# Mutating a minibinder against a peptidylprolyl isomerase

A tryptophan on a helix marked the site on this target, a peptidylprolyl isomerase. With aromatic neighbors from nearby strands and loops, it formed a hydrophobic pocket bordered by glycine-rich stretches. The binder was a 65-residue minibinder with three helices. Every structure and binding effect described here was predicted by computation rather than measured.

Target sequence: MSAFVPVPGCATRFRVLNQAPPSAPVVERGDVVVVHAKGVVKETQKTFWSTKDPGQKPFEYTAGVGGVITGWDRGCLGARVGETRELDIPASEGYGAGGFPAWGIPPNGALVFEIEVLSVRGK

Starting binder sequence: QSSREIFEDYMRQLRYYAEEIGDTLALKALLEALEAEMGDDPANAPYIEEFKRAVERRIKEILNR

The two are predicted to dock like this:
């Protein structure tokens, strides 16, 4: 079982759940990344979103540009295609004091995200 | 709660997640939530279309920073 390590410059911590080949492409700032993702409210353990649910599909985003919450955005830099990471995201690097009521994320709710990197476009 | 009141509450949330958080996932989730709340009444189509355009604008703004 991998230990949690800090994301550089962040309070968010991560661990590797499934290792990628060392030759696989690396997620870098500016890359268009496609992932499977599952988000869980840490305190309640309630899943609020999963790309594997019926009617959902893999999620595409541009890495390292602030297009997703800070803990996710910073926490996936350096991951390789085929890797699955678990991110332990404090509220300050997530949805903050406002939470996200539509998903049942409470004020100051910490999050656990499981991110599986499926591809990086053009790599 | 009237359709206008619902729409205005969603616009307030949109501003928060666009400006305070900066998260395109939350913006897409808000659009889906509005569609689920208002989409079964065709009279609400103008609200849904206006909100969709607002979401698309905010996503572009976040990604072009």
């Amino acid at each position: 079982m991998s230990a949690f390590v800090p994301v550089p410059g962040c309070a968010t911590r991560f661990r590797v759940l499934n290792q990628a080949p060392p030759s696989a492409p690396v997620v870098e700032r500016g890359d268009v990344v496609v992932v499977h993702a599952k988000g869980v409210v840490k305190e309640t353990q309630k899943t609020f979103w999963s790309t594997k649910d019926p009617g959902q599909k893999p999620f595409e985003y541009t890495a390292g540009v602030g297009g997703v919450i800070t803990g996710w955005d910073r926490g996936c830099l350096g991951a390789r295609v085929g890797e699955t990471r678990e991110l332990d995201i404090p509220a300050s690097e997530g949805y903050g004091a406002g939470g996200f009521p539509a998903w049942g994320i409470p004020p100051n709710g910490a999050l656990v995200f499981e991110i599986e990197v499926l591809s990086v476009r053009g790599k | 709660q009237s359709s206008r009141e619902i729409f205005e509450d969603y616009m307030r949330q949109l501003r928060y997640y666009a400006e305070e958080i900066g998260d395109t996932l939350a913006l897409k989730a808000l659009l889906e939530a509005l569609e689920a709340e208002m989409g079964d009444d065709p009279a609400n189509a103008p609200y849904i279309e206006e909100f969709k355009r607002a979401v698309e604008r905010r996503i572009k703004e976040i990604l072009n920073r």

In the starting model, binder Leu25 rested against that tryptophan, Trp72, while the binder's first helix lay beside target Tyr95 and Phe100. Each variant carried two mutations in the binder and was compared with its parent, the best design up to that point.

Variant 1. Aspartate 23 was mutated to valine and leucine 30 to histidine. From the loop between the first two helices, Asp23 had hydrogen-bonded to the target's Ile69 backbone and Tyr95, while Leu30 had touched target Phe100. The variant was predicted to be by far the weaker binder, and it could not be placed reliably on the target. Valine's side chain cannot accept hydrogen bonds, a likely cause, although the histidine may have contributed.

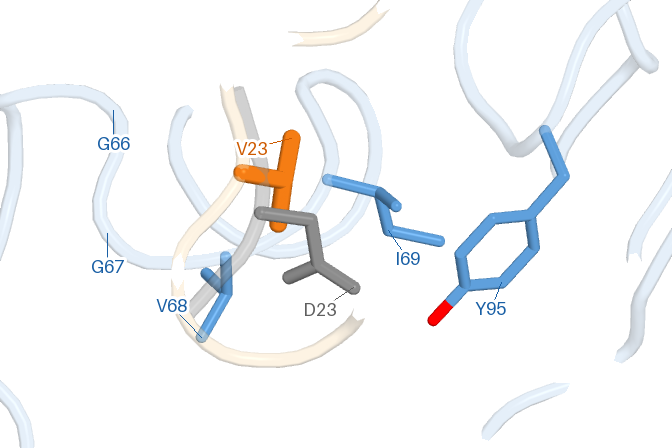
Aspartate 23 (gray) to valine (orange), with target residues including Val68, Ile69 and Tyr95 in blue. Throughout, dashed lines are the polar contacts of just the one model drawn; the text counts only contacts that most of the models share.

Variant 2. Leucine 25 and alanine 29, both on the second helix, were mutated to arginine. Leu25 had nestled among target Trp49, Phe59, Trp72 and Trp103, and Ala29 had faced target Phe100 and Trp103. In the model, the variant behaved as a severely compromised binder, with no dependable binding position. Burying charge among aromatic rings probably cost more in lost hydration than it returned in contact.

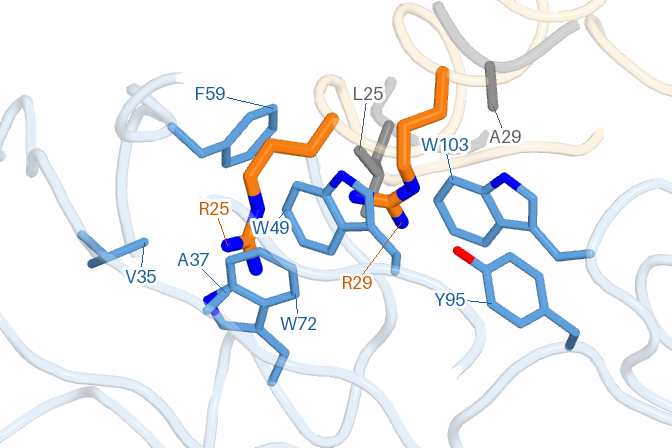
Leucine 25 and alanine 29 to arginine, overlaid on the parent's pose near target Trp49, Phe59, Trp72 and Trp103.

Variant 3. Aspartate 23 was mutated to isoleucine and leucine 63 to lysine. Besides its hydrogen bonds, Asp23 had fitted against target Val68, Ile69 and Tyr95, whereas Leu63, on the third helix, had only grazed target Val65 and Gly67. The mutations sharply decreased predicted affinity and left the complex uncertain. As with valine, a hydrophobic side chain at position 23 seemed a poor substitute for the carboxylate, despite its greasy neighbors.

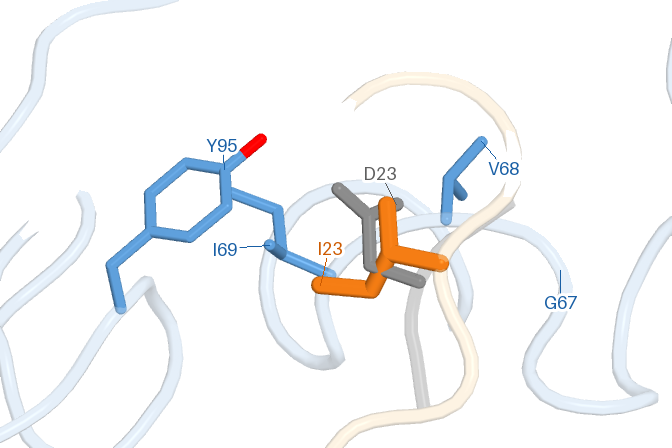
Aspartate 23 to isoleucine, beside target Gly67, Val68, Ile69 and Tyr95.

Variant 4. Tyrosine 16 was mutated to phenylalanine and alanine 26 to arginine. Tyr16, on the first helix, had hydrogen-bonded to the target backbone at Tyr95 and Gly98, and Ala26, on the second, had lain against target Phe100. The modelled complex seemed much more loosely bound, and its geometry was unresolved. Arginine may have been too large for alanine's space, though the loss of the tyrosine hydroxyl could also have mattered.

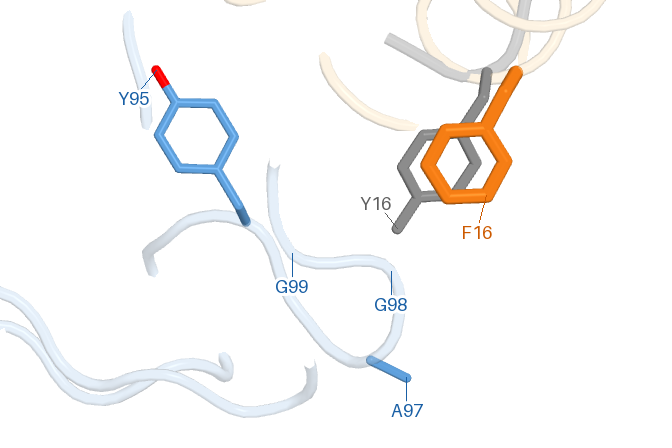
Tyrosine 16 to phenylalanine, overlaid on the parent's pose near target Tyr95, Gly98 and Gly99.

Variant 5. Threonine 24 was mutated to tyrosine and alanine 26 to histidine. Thr24, at the start of the second helix, had held the backbone of target Gly67 through both its own backbone and its hydroxyl; Ala26 had touched target Phe100. The expected effect on affinity was strongly detrimental. No trustworthy arrangement emerged, perhaps because the new rings crowded a helix end that sat close to the target.

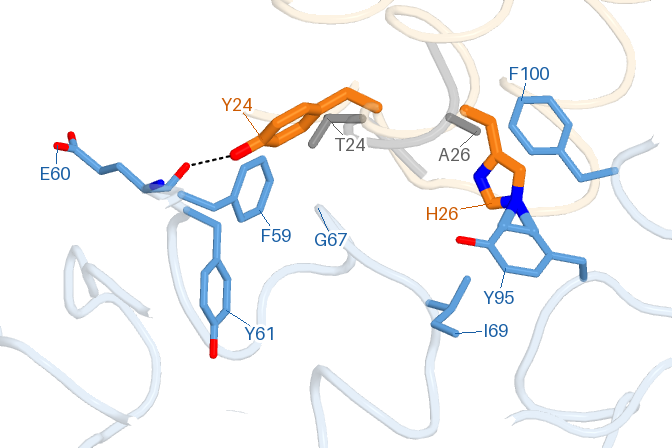
Threonine 24 to tyrosine and alanine 26 to histidine, with target Phe59, Gly67, Tyr95 and Phe100.

Variant 6. Alanine 29 was mutated to glycine and isoleucine 59 to lysine. Ala29 had pressed against target Phe100 and Trp103, while binder Ile59, on the third helix, had made no lasting target contact. The variant was predicted to be the stronger binder and became the parent. Gly29 only brushed those rings and Lys59 stayed clear of the target, but binder Lys28 now hydrogen-bonded to target Gln56 and leaned on target Phe59. Removing a methyl group may have let the helix settle more favorably, although neither mutation was tested alone.

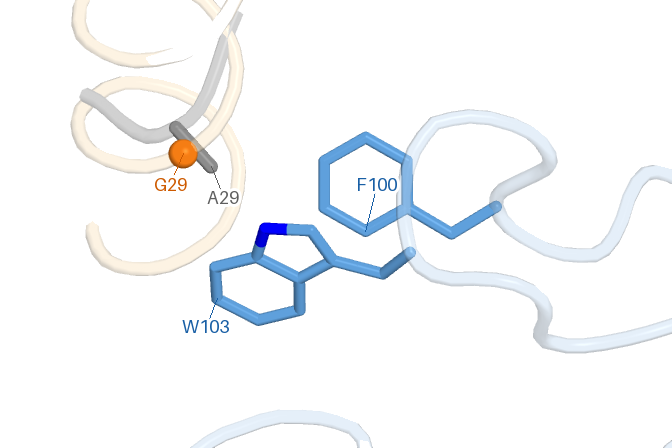
Alanine 29 to glycine, facing target Phe100 and Trp103.

Variant 7. Arginine 15, on the first helix, and alanine 43, on the third, were both mutated to glutamate. Neither had touched the target consistently. The variant behaved as an improved binder in the prediction and was carried forward as the parent. Neither glutamate engaged the target, and binder Ala26 lost a contact it had made with target Tyr95 in the previous parent. The contacts did not explain the gain; altered surface charge was one possibility.

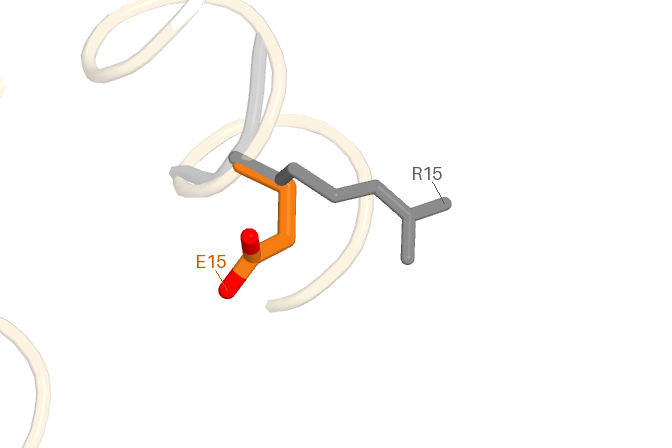
Arginine 15 to glutamate, with no target residue near enough to be drawn.

Variant 8. Leucine 30 was mutated to tyrosine and arginine 65 to phenylalanine. Leu30 had rested on target Phe100, and Arg65, at the binder's tail, had hydrogen-bonded to the backbone of target Gly66. The pair greatly decreased computed affinity, and the binder's placement became doubtful. Phenylalanine could not replace arginine as a hydrogen-bond donor, and tyrosine may have fitted beside Phe100 less well than leucine.

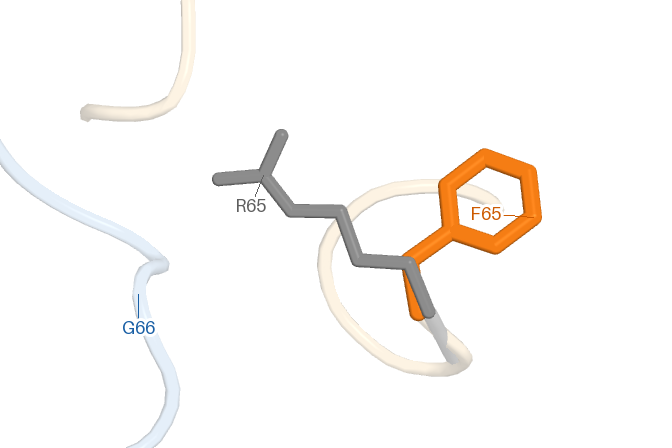
Arginine 65 to phenylalanine, overlaid on the parent's pose near target Gly66.

Variant 9. Alanine 26 was mutated to leucine and isoleucine 62 to valine. Ala26 had contacted target Phe100, while Ile62, on the third helix, had only skimmed target Gly66 and Gly67. The predicted complex seemed far more loosely bound and had no well-defined structure. Because the valine was a mild change at the periphery, crowding by Leu26 was the likelier cause.

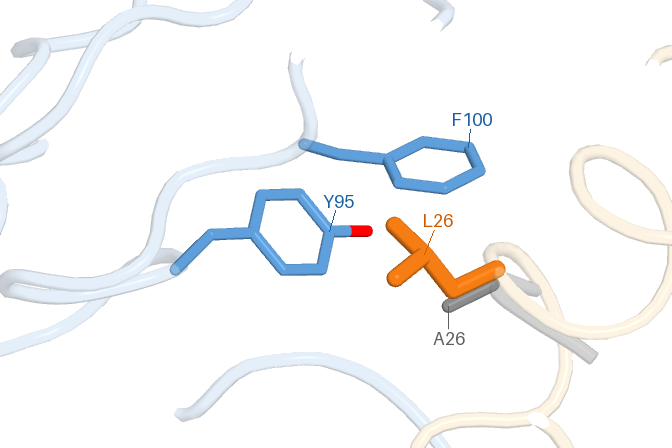
Alanine 26 to leucine, next to target Tyr95 and Phe100.

Variant 10. Leucine 25 was mutated to phenylalanine and leucine 30 to proline. Leu25 had filled the aromatic pocket, and Leu30 had adjoined target Phe100. The predicted effect on affinity was heavily detrimental, and no new contacts could be trusted. A flat ring may not have matched the space that suited a branched leucine, but proline, which disrupts backbone hydrogen bonding within a helix, could have been enough by itself.

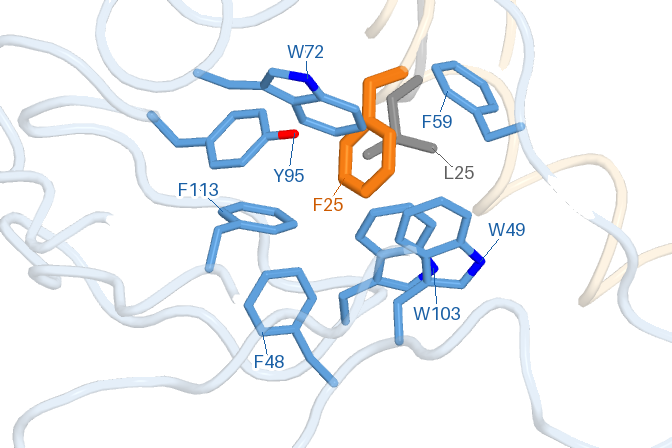
Leucine 25 to phenylalanine, among target Trp49, Phe59, Trp72, Trp103 and Phe113.

Variant 11. Tyrosine 17 was mutated to phenylalanine and leucine 25 to tyrosine. Tyr17, on the first helix, had lain against target Tyr95 and Phe100 and hydrogen-bonded to the Gly99 backbone; Leu25 had occupied the pocket. The variant was computed to be much the weaker binder, with no settled orientation. It removed a hydroxyl that had a partner and added one in hydrophobic surroundings, and either could have been costly.

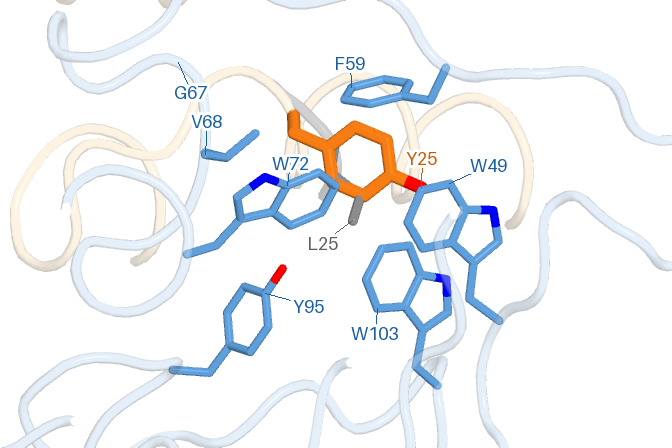
Leucine 25 to tyrosine, among target Trp49, Phe59, Trp72 and Trp103.

Variant 12. Glutamate 32 and alanine 45 were both mutated to aspartate. Glu32, on the second helix, had just reached target Gln56, and Ala45, on the third, had no regular target partner. The modelled complex seemed about as tightly bound, so the parent was retained. Asp32 hydrogen-bonded to Gln56 and binder Lys28 met target Trp49, while binder Thr24 lost its packing against target Gly67. These shifts may have cancelled, or the new bond may have been worth little in competition with water.

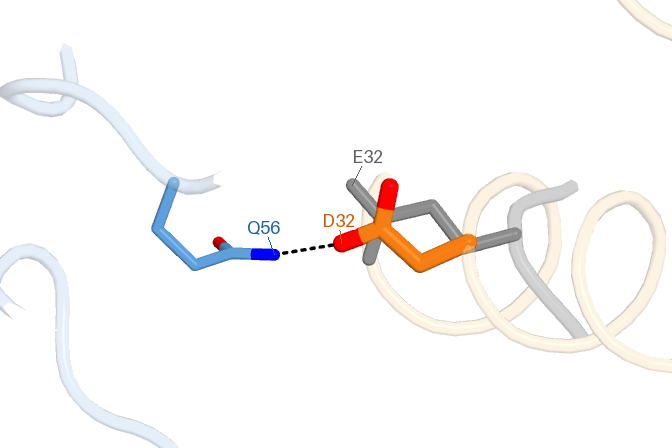
Glutamate 32 to aspartate, beside target Gln56.

Variant 13. Isoleucine 21 was mutated to tryptophan and threonine 24 to leucine. Ile21, on the first helix, had touched target Tyr95, and Thr24 had bonded to target Gly67. The mutations decreased predicted affinity steeply. Trp21 still met Tyr95, and Leu24 kept the backbone bond and reached target Phe59 and Tyr61; binder Leu25 and Lys28 also gained packing. However, the threonine's hydroxyl bond vanished, binder Asp23 let go of target Ile69, and binder Tyr17 parted from Tyr95. Extra hydrophobic contact apparently did not repay these losses.

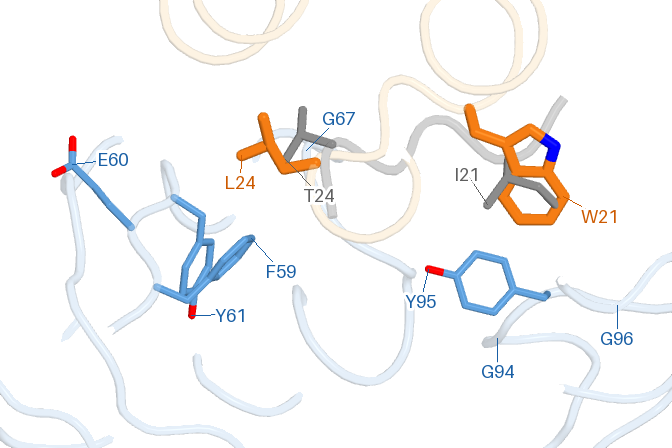
Threonine 24 to leucine and isoleucine 21 to tryptophan, with target Phe59, Tyr61, Gly67 and Tyr95.

Variant 14. Leucine 25 was mutated to tryptophan and alanine 26 to methionine. These neighbors had contacted the target's pocket and its Phe100, respectively. The variant behaved as a badly compromised binder in the calculation and found no convincing seat on the target. Enlarging both side chains probably overfilled the site, however hydrophobic the replacements were.

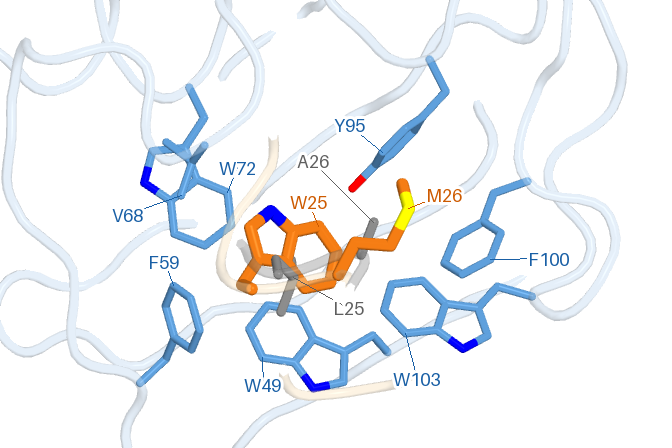
Leucine 25 to tryptophan and alanine 26 to methionine, with target Trp49, Trp72, Phe100 and Trp103.

Variant 15. Threonine 24 was mutated to arginine and lysine 28 to leucine. Thr24 had gripped target Gly67, and Lys28 had spanned target Gln56 and Phe59. The complex seemed much more loosely bound in the prediction. Arg24 kept the backbone bond to Gly67, but its side chain bonded to the backbone of target Glu60, and Leu28 touched target Trp49 instead of lysine's partners. Binder Ile62 gained contact with Gly67, while binder Arg65 lost its bond to target Gly66. The original polar contacts were probably worth more than their replacements.

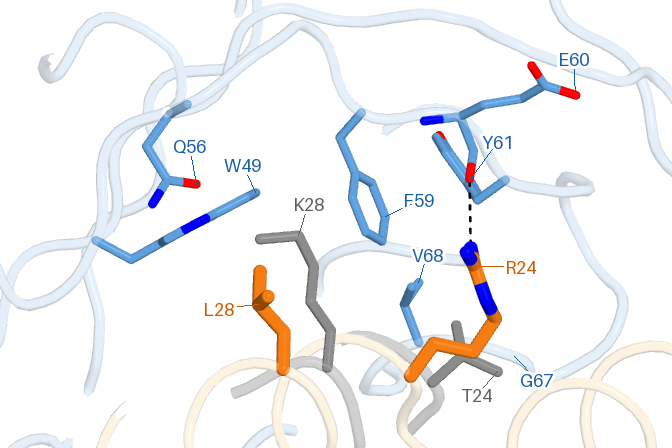
Threonine 24 to arginine and lysine 28 to leucine, with target Trp49, Gln56, Phe59, Glu60 and Gly67.

Variant 16. Lysine 28 was mutated to valine and glycine 29 to isoleucine. Lys28 had reached target Gln56 and Phe59, while Gly29 had scarcely met target Phe100 and Trp103. The expected effect on affinity was severely detrimental. Ile29 packed against both rings, but Val28 fell out of contact, and binder Asp23 lost its bond to the target's Ile69 backbone. Bulk at position 29 may have wedged the helix outward, consistent with the earlier arginine and glycine variants, though losing the lysine could also have hurt.

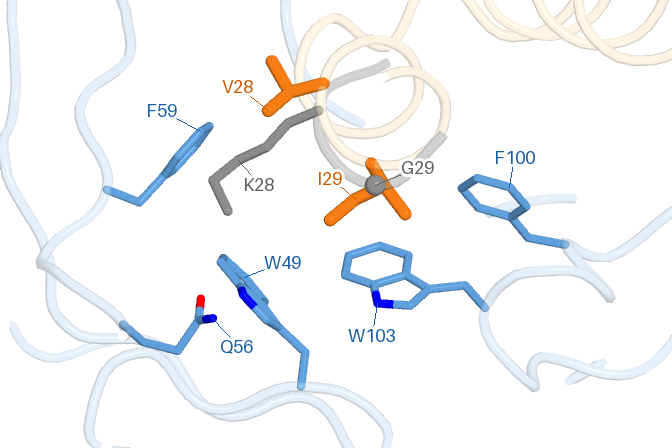
Glycine 29 to isoleucine and lysine 28 to valine, with target Gln56, Phe59, Phe100 and Trp103.

Variant 17. Isoleucine 21 was mutated to leucine and alanine 26 to arginine. They had rested on target Tyr95 and Phe100, respectively. The variant was predicted to be a far weaker binder than the parent, and its interface remained unclear. Arginine at position 26 had now fared poorly alongside two different conservative mutations, which suggested that it was the cause.

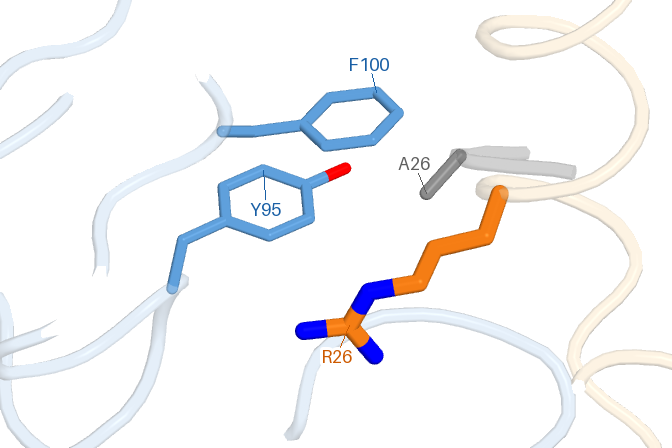
Alanine 26 to arginine, next to target Tyr95 and Phe100.

Variant 18. Aspartate 23 was mutated to serine and alanine 26 to glycine. Asp23 had bonded to target Ile69 and Tyr95, and the Ala26 methyl had touched target Phe100. As modelled, the variant behaved as a greatly compromised binder, without a credible docking position. Serine, though polar, probably lacked aspartate's reach and charge, and glycine may have sacrificed both packing and helix stability.

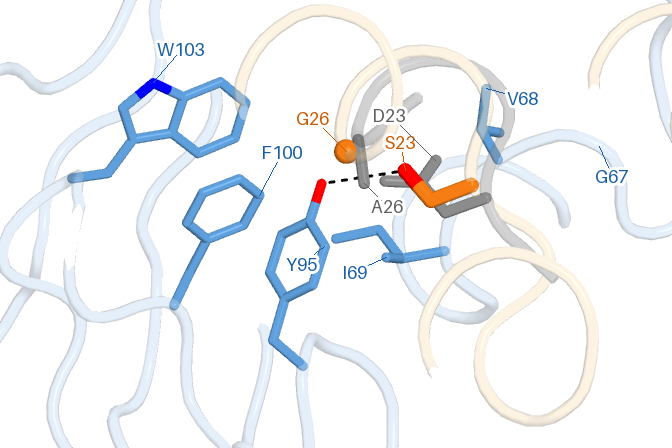
Aspartate 23 to serine and alanine 26 to glycine, with target Val68, Ile69, Tyr95 and Phe100.

Variant 19. Tyrosine 16 was mutated to phenylalanine and leucine 25 to glycine. In this parent, Tyr16 had only glanced off target Tyr95 and Gly98, while Leu25 still sat in the pocket. The mutations drastically decreased predicted affinity, and no reliable complex formed. Emptying the pocket was the more plausible reason.

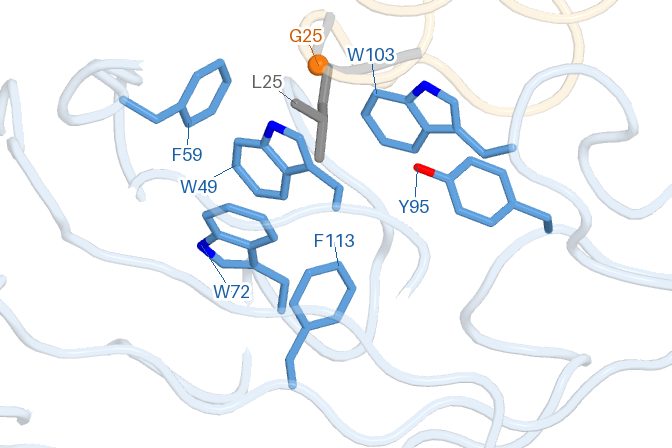
Leucine 25 to glycine, overlaid on the parent's pose among target Trp49, Phe59, Trp72 and Trp103.

The best design overall was variant 7, which combined arginine 15 to glutamate, alanine 29 to glycine, alanine 43 to glutamate and isoleucine 59 to lysine. It was predicted to bind far better than the starting design, and its interface was modelled with confidence.

Final binder sequence: QSSREIFEDYMRQLEYYAEEIGDTLALKGLLEALEAEMGDDPENAPYIEEFKRAVERRKKEILNR

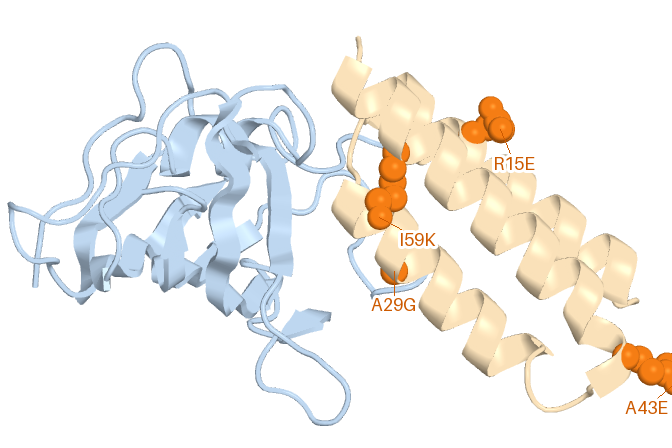
The final complex, with the target in pale blue, the binder in pale orange and the mutated side chains as orange spheres.

Because mutations came in pairs, the preferences at single positions remained inferences. The predictions favored a leucine at binder position 25 in the pocket of target Trp49, Phe59, Trp72 and Trp103, preceded by short hydrogen-bonding side chains: Asp23 for target Ile69 and Tyr95, and Thr24 for target Gly67. They favored alanine at 26 and glycine at 29 near target Phe100, and a long, polar-tipped lysine at 28 for target Phe59 and Gln56. Binder Tyr17, Ile21 and Leu30 supplied hydrophobic packing around target Tyr95 and Phe100, and Arg65 donated a hydrogen bond to target Gly66. The predictions disfavored charge, aromatic rings or a cavity at 25, bulk at 26 or 29, and trading the hydrogen bonds at 23, 24 or 28 for hydrophobic contact.